What a nanobody meets on an archaeal flavoprotein

One tyrosine gives this site its character: it is the only aromatic side chain in a patch made mostly of charged helix residues. The patch belongs to an FprA family A-type flavoprotein from an Archaeoglobi archaeon, and the binder facing it is a nanobody. Structures and outcomes alike are computed here; nothing has been measured in an assay. Residues are numbered sequentially along each chain as shown.

Target sequence: MRVLIAYDSVSGNTEKIAEILQESLRNLGMEVILRRAKEVTAEEIEESDALLIGTPTHNRSPTLQIRGLLKRMEGLKLSGKPGASFGSFGWSGEAPWLVRNAMKALKMNVMEESLRIKREPSEEDIEECRKFAEKFVEFVKN
Starting binder sequence: DVQLVESGGGLVQPGGSLRLSCAASESISSEDSRAWYRQGPGEQRELVAVILYRGNTIYADSVKGRFTISRDNAKNMVYLLMSNLRPEDTAVYYCNRVDRGPWGQGTQVTVSS

Co-folded model of the target and the binder:
């Protein structure tokens, strides 16, 4: 089972989360493809069994690169594809919820919980990321 | 299973520096994170530093700015450079992959005036 993690990162904090999730999902038996949003292809998205989208919250929104990815996804066959969102934040952390809602609008099967980590991930946040990965694998398999 | 052997510990004055090394018995995937842990007298083992797949690092707040984790995949080595050491850094230090056992013997670091 293949999970595509597509993310953007400004300060590197969302990238750290994406790497922890990639390792956690691999340890749970998933094949994981990790891509910056600007580099992910339509084929990679459609061929994946599940999709995680990561973005920091910048000015209460996803980054421009993630908004562009979501726009490109509008033309793809994503109905029923499992998905979830994640990201770091400094202030309010709305971007992962906005991404979750956009994936729902694309008719994906989206896990309601988004992973939101304040600022730089700490050692305690590693465990939170691992628990999220476990929930996501359970969600995808059911 | 992979055996991990810690070295480089010793007795050092406050403010001093040490470099710990972690040798592995066989090559570990570059996609696995590597970590240093420590256990002080009467304490539980705690995570000190992690180096992730693409070289990003995570540190415990108590060591941030003073410790640096690094890896050399060609030599199958992981290092912990410890600077500005304090008495509370006194512990046995262990390397491993994150939350994996079994644990090695560790290397003792003692910071004493």

The tyrosine is Y7 of the target. Around it lie acidic residues such as E15, E19 and E23, a few basic ones such as K16, R26 and R130, and small greasy spots at I20, L34 and I126. In the starting design, the binder's CDR1 loop meets E23 and R26, CDR2 covers the stretch from Y7 to I126, and CDR3 reaches N27 and R130. Each candidate below is compared with the best design so far, which at first is the starting design.

Would you keep the candidate with the replacement E31->L, or drop it? Either way; predicted binding doesn't shift, and the starting design stays the reference. In CDR1, E31 forms a salt bridge with the target's R26, and its backbone hydrogen-bonds to the same residue. L31 keeps the backbone bond and rests its side chain against R26. That contact may make up for the lost charge pairing.

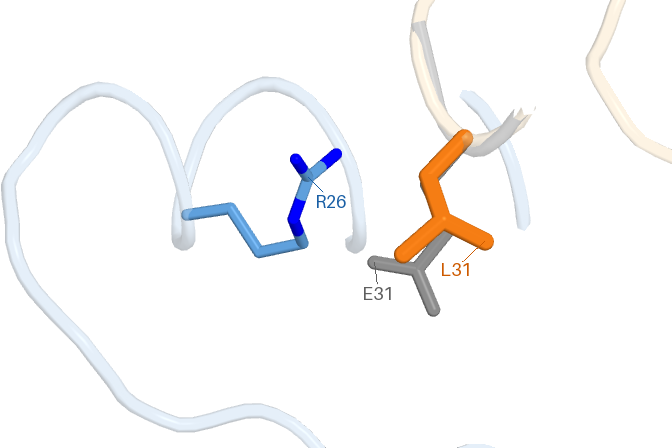
Close-up of E31->L beside the target's R26, with the old side chain in gray, the new one in orange and the target in blue. Dashes in these pictures mark polar contacts in a single prediction; the text counts only contacts that most of the models share.

Would a candidate carrying E31->Y, S33->N and Y53->H outcompete the best design so far? No, plausibly it would lose, and the predicted gap is large, so nothing is carried forward. Before the change, E31 pairs with R26, S33 hydrogen-bonds to E23 through both side chain and backbone, and Y53 in CDR2 lies against Q22. The model finds no reliable placement for the new trio, so its contacts can't explain the loss. The level result for L31 hints that losing the charge at 31 isn't the whole story.

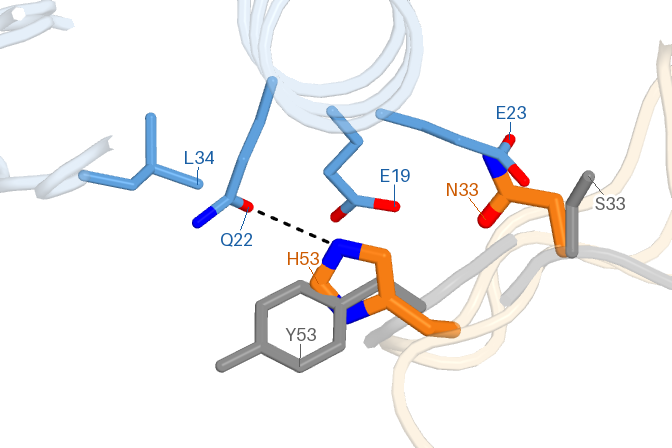
Close-up of S33->N and Y53->H, with the target's E19, Q22, E23 and L34.

Do S33->R, V50->Y and N56->Q together damage binding to the target? They do; predicted binding suffers badly, and the starting design remains the reference. S33 bonds to E23, V50 only grazes I126, and N56 hydrogen-bonds to E15 and E19 while lying against K16. All three new side chains are larger, so crowding is a fair guess, but the modelled pose is too uncertain to show it or to single out one replacement.

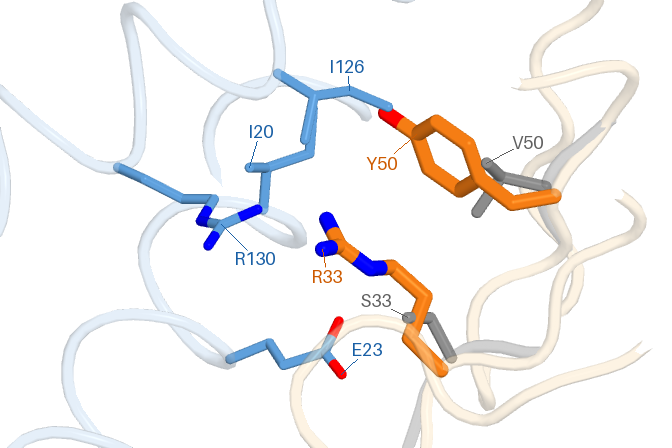
Close-up of S33->R and V50->Y, laid onto the earlier design's pose, with the target's I20, E23, I126 and R130.

Can you tell whether D99->T improves or worsens binding? Neither; it looks neutral in the prediction, and the starting design stays. In CDR3, D99 forms a salt bridge with the target's R130 but also sits near E127, which has the same negative charge. T99 still touches R130 without the salt bridge. Losing an attraction and a repulsion together may roughly cancel out.

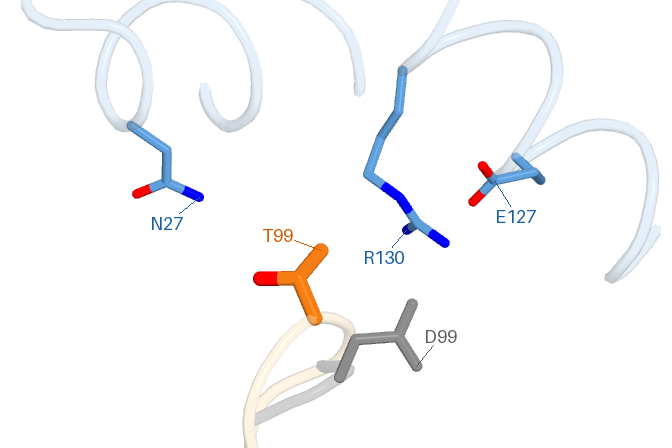
Close-up of D99->T, with the target's N27, E127 and R130.

After Y53->L, R54->Q and R100->K, does predicted binding go down? No, it stays level, and the starting design is still the one to beat. L53 has only slight contact with E19 and Q22. Q54 keeps the backbone bond to E19 but gives up R54's hydrogen bond to Y7 and its contact with L34. K100 loses R100's hydrogen bond to N27. The contacts look thinner, yet the prediction doesn't fall, and they don't explain why.

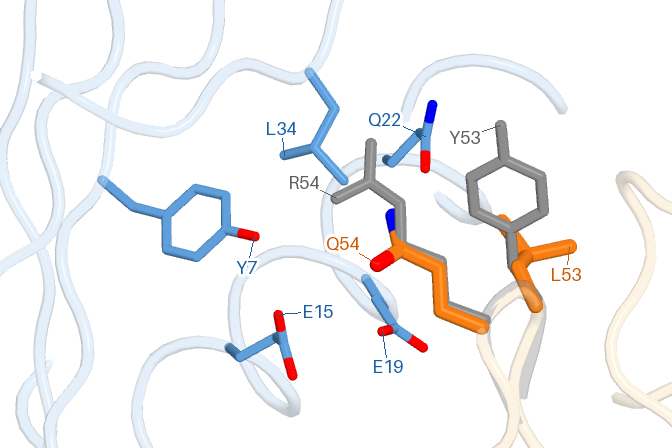
Close-up of Y53->L and R54->Q, with the target's Y7, E15, E19, Q22 and L34.

Does the combination of E31->A, S33->E and L52->F raise binding? It doesn't; it lowers it by a large predicted margin, and the starting design holds its place. L52, in CDR2, fits against K16, E19 and I20, while S33 bonds to E23. E33 would bring a negative charge toward the negative E23, a likely source of repulsion. No dependable pose emerges, though, and the three replacements can't be separated.

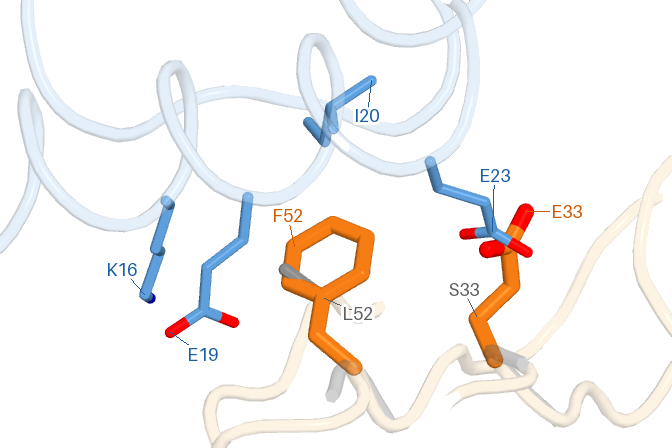
Close-up of S33->E and L52->F, laid onto the earlier design's pose, with the target's K16, E19, I20 and E23.

Would you keep I58->L or drop it? Drop it; predicted binding suffers severely, and the starting design stays. I58, at the end of CDR2, rests on I20, S122 and I126. Leucine is just as greasy and the same size, but it branches at a different point. As this is the only replacement, the loss belongs to it, and shape is the likely reason, although the model offers no trustworthy pose to confirm that.

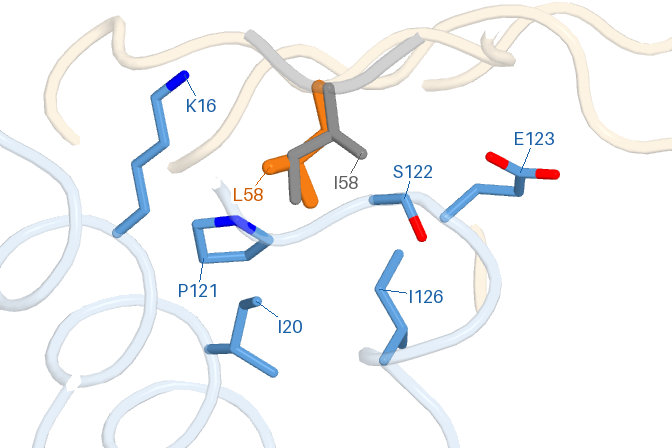
Close-up of I58->L, with the target's K16, I20, P121, S122, E123 and I126.

Would a candidate with S33->T, R54->F and N56->Y outcompete the best design so far? No, plausibly it would lose heavily, according to the prediction, and the starting design remains. R54 hydrogen-bonds to Y7 and lies against E19 and L34; N56 bonds to E15 and E19. F54 removes a positive charge from an acidic neighbourhood, which probably doesn't help. The placement is unreliable, and the blame can't be divided among the three.

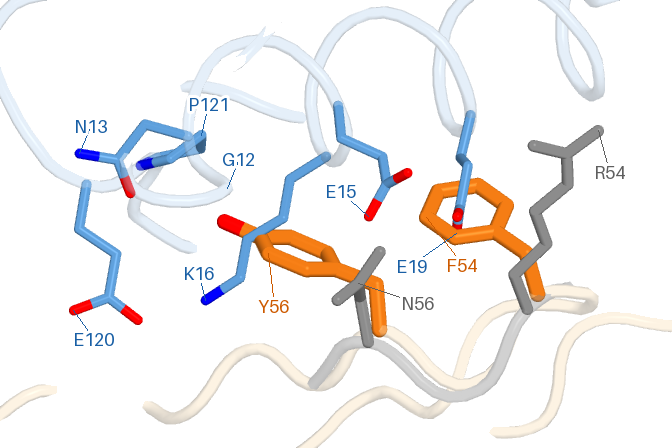
Close-up of R54->F and N56->Y, laid onto the earlier design's pose, with target residues including E15, K16, E19 and E120.

Do E31->L, Y53->F and V98->L together damage binding? They don't; predicted binding improves, and all three are carried forward in a new best design. L31 again keeps its backbone bond to R26 and rests on that side chain. F53 settles against E19 and L34, where Y53 had touched Q22. L98, in CDR3, reaches E23, whereas V98 had no steady contact. More greasy surface in touch with the target may be what helps. L31 alone was level, so the gain seems to need F53, L98 or the combination, and nothing here tells these apart.

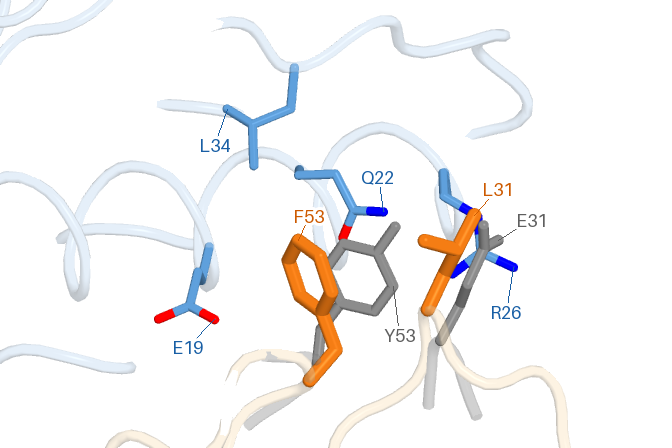
Close-up of E31->L and Y53->F, with the target's E19, Q22, R26 and L34.

Can you tell whether L31->V, L52->N and D99->E improve or worsen binding? They worsen it, by a wide predicted margin, and the design with L31, F53 and L98 stays. L52 lies against K16, E19 and I20, and D99 has its salt bridge with R130. E99 keeps the negative charge, but N52 puts a polar group where leucine met the greasy I20, a plausible weakness. Again the pose is unsettled and the replacements come as a set.

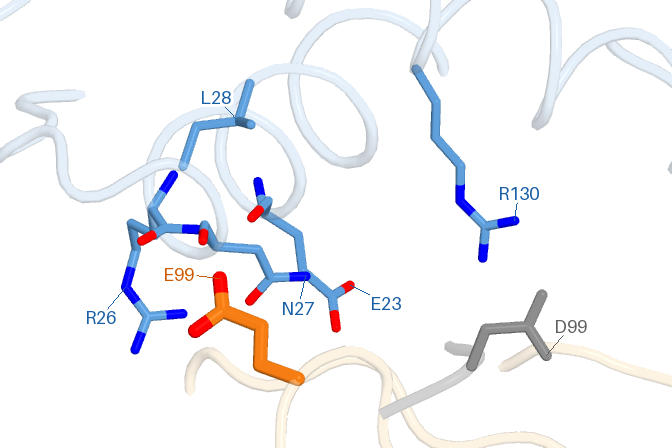
Close-up of D99->E, laid onto the earlier design's pose, with the target's E23, R26, N27, L28 and R130.

After D99->T, now made beside L31, F53 and L98, does binding go down? No, it goes up instead, in the prediction, and T99 is carried forward. The salt bridge with R130 disappears, but T99 hydrogen-bonds to E23 and lies against E23 and N27. Threonine is polar and uncharged, so it can probably sit beside the acidic E23 more comfortably than aspartate. The same replacement was level in the starting design, so its value seems to depend on its surroundings.

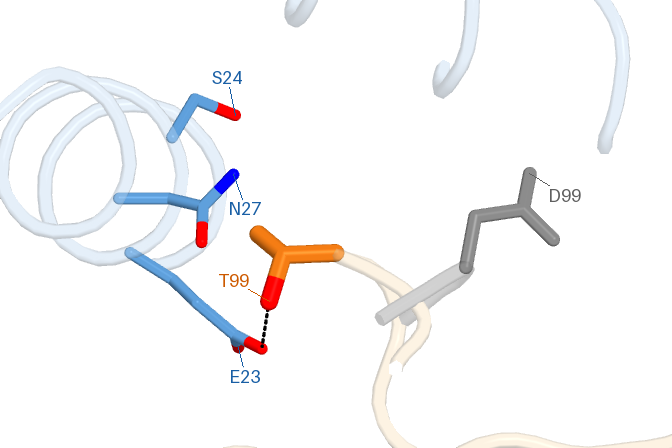
Close-up of D99->T, the old binder laid onto the new pose, with the target's E23, S24 and N27.

Does a candidate with S29->K, R54->E and I58->H raise binding? It doesn't; it lowers it greatly in the prediction, and the design with T99 remains the best so far. S29 had hydrogen-bonded to R26, R54 had paired with E15 and bonded to Y7, and I58 had rested on K16, P121 and I126. Now the binder sits differently: K29 has no steady contact, E54 lies near the like-charged E74, and H58 touches A105. Reversing the charge at 54, next to E15 and E19, may help push the binder away, but the three changes arrive together.

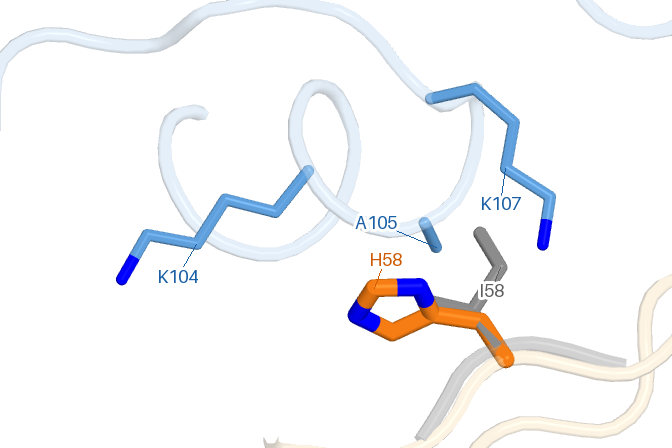
Close-up of I58->H, the old binder laid onto the new pose, with the target's K104, A105 and K107.

Would you keep R54->Q, L98->A and T99->K, or drop them? Drop them; predicted binding suffers badly, and the best design so far is unchanged. L98 had rested on I126, and T99 had bonded to E23. A98 is much smaller and probably leaves part of that greasy contact unfilled. Q54 appeared earlier in a candidate that held level, so it isn't an obvious culprit, but the uncertain pose settles nothing.

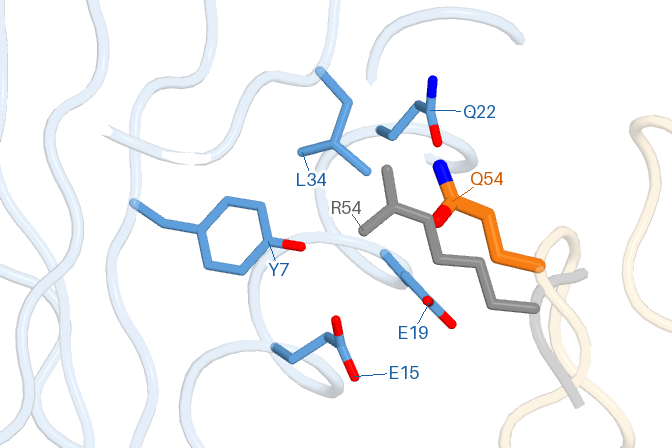
Close-up of R54->Q, with the target's Y7, E15, E19, Q22 and L34.

Would L31->I, L52->W and T99->I together outcompete the best design so far? No, plausibly they would lose by a large predicted margin, and that design stays. L31 rests on R26, L52 on K16, E19 and I20. I99 has no polar group in its side chain, so it can't replace T99's hydrogen bond to E23, which may be part of the cost. W52 is also far bulkier than leucine, and no firm pose shows how much each change matters.

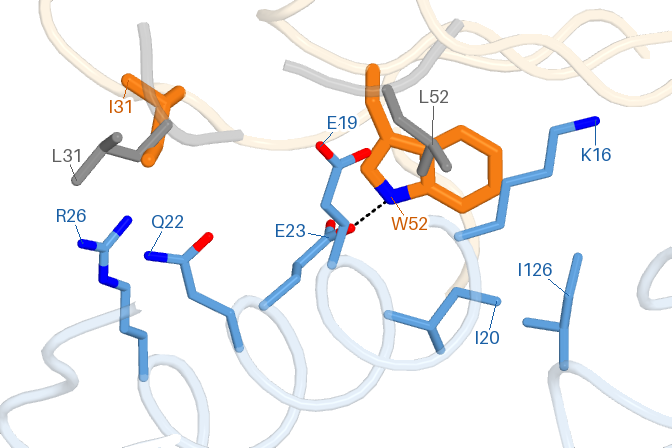
Close-up of L31->I and L52->W, with target residues including K16, E19, I20, E23 and R26.

Does F53->D damage binding to the target? It does; predicted binding suffers, though less drastically than in many of the losses above, and F53 stays. F53 lies against E19, Q22 and L34. D53 gains a backbone bond to E19 but loses the contacts with Q22 and L34, and its negative charge sits close to E19's. Repulsion is a likely reason, and here the replacement stands alone.

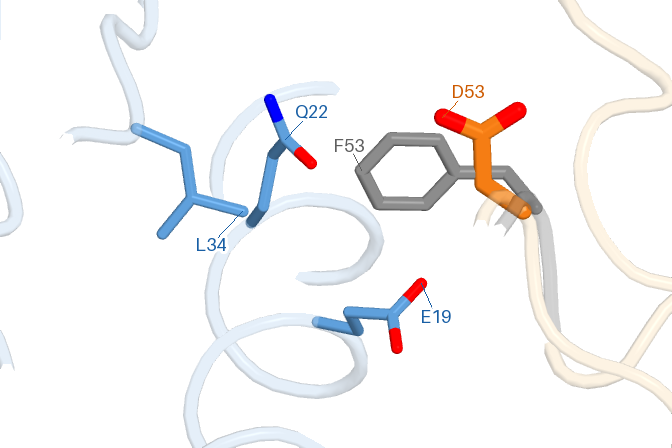
Close-up of F53->D, with the target's E19, Q22 and L34.

Can you tell whether I58->Y, R97->K and T99->Y improve or worsen binding? They worsen it, again by a large predicted margin, and the best design so far keeps its place. The binder moves to another part of the target: Y58 rests on K104 and A105, and Y99 on P62, R67, L70 and A102. The larger side chains at 58 and 99 may no longer fit the original site, but the shared outcome can't be pinned on either.

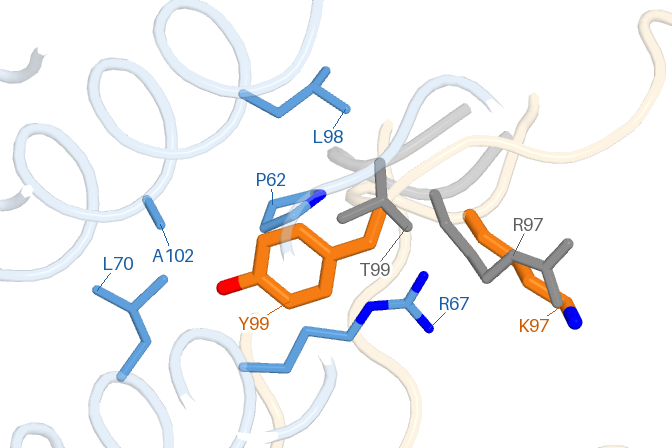
Close-up of R97->K and T99->Y, the old binder laid onto the new pose, with the target's P62, R67, L70, L98 and A102.

The overall best is therefore the design with E31->L, Y53->F, V98->L and D99->T, predicted to be far better than the start, with moderate confidence in its modelled interface.

Final binder sequence: DVQLVESGGGLVQPGGSLRLSCAASESISSLDSRAWYRQGPGEQRELVAVILFRGNTIYADSVKGRFTISRDNAKNMVYLLMSNLRPEDTAVYYCNRLTRGPWGQGTQVTVSS

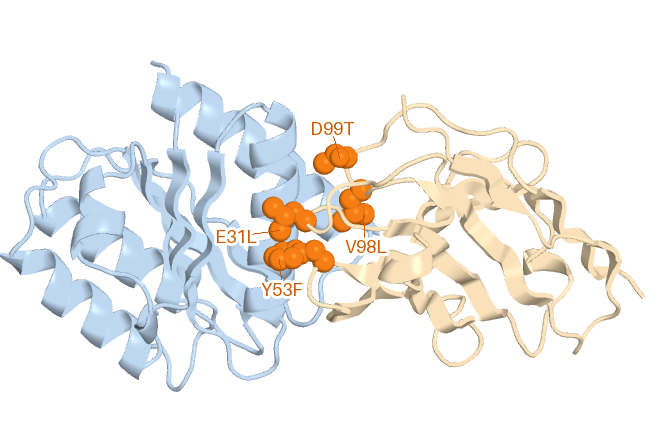
The whole final complex, with the target in pale blue, the binder in pale orange and the side chains that differ from the start as orange spheres.

So what does this target want from a binder? The predictions favor a CDR2 that combines greasy and polar contacts. Position 58 has the clearest message: keep isoleucine, since even leucine alone is costly. Position 53 favors a flat, greasy ring against E19, Q22 and L34, and an acid there is a poor choice. L52 appears to suit the ground around K16 and I20; phenylalanine, asparagine and tryptophan appear only in losing groups, so the case for leucine is suggestive rather than proven.

Around the acidic residues, R54 offers a positive charge to E15 and a hydrogen bond to Y7. Glutamine there is sometimes tolerated, while phenylalanine and glutamate appear only in losing company. N56, which bonds to E15 and E19, and S33, which bonds to E23, also look worth keeping, though neither was ever changed alone.

At the edge, leucine at 31 can replace a salt bridge with R26 at no predicted cost, and leucine at 98 belongs to a winning group. At 99, a small, polar, uncharged threonine suits E23 and N27 once those neighbours are in place. Above all, the predictions advise against adding negative charge near E15, E19 and E23, and against assuming that a replacement will behave the same way in every background.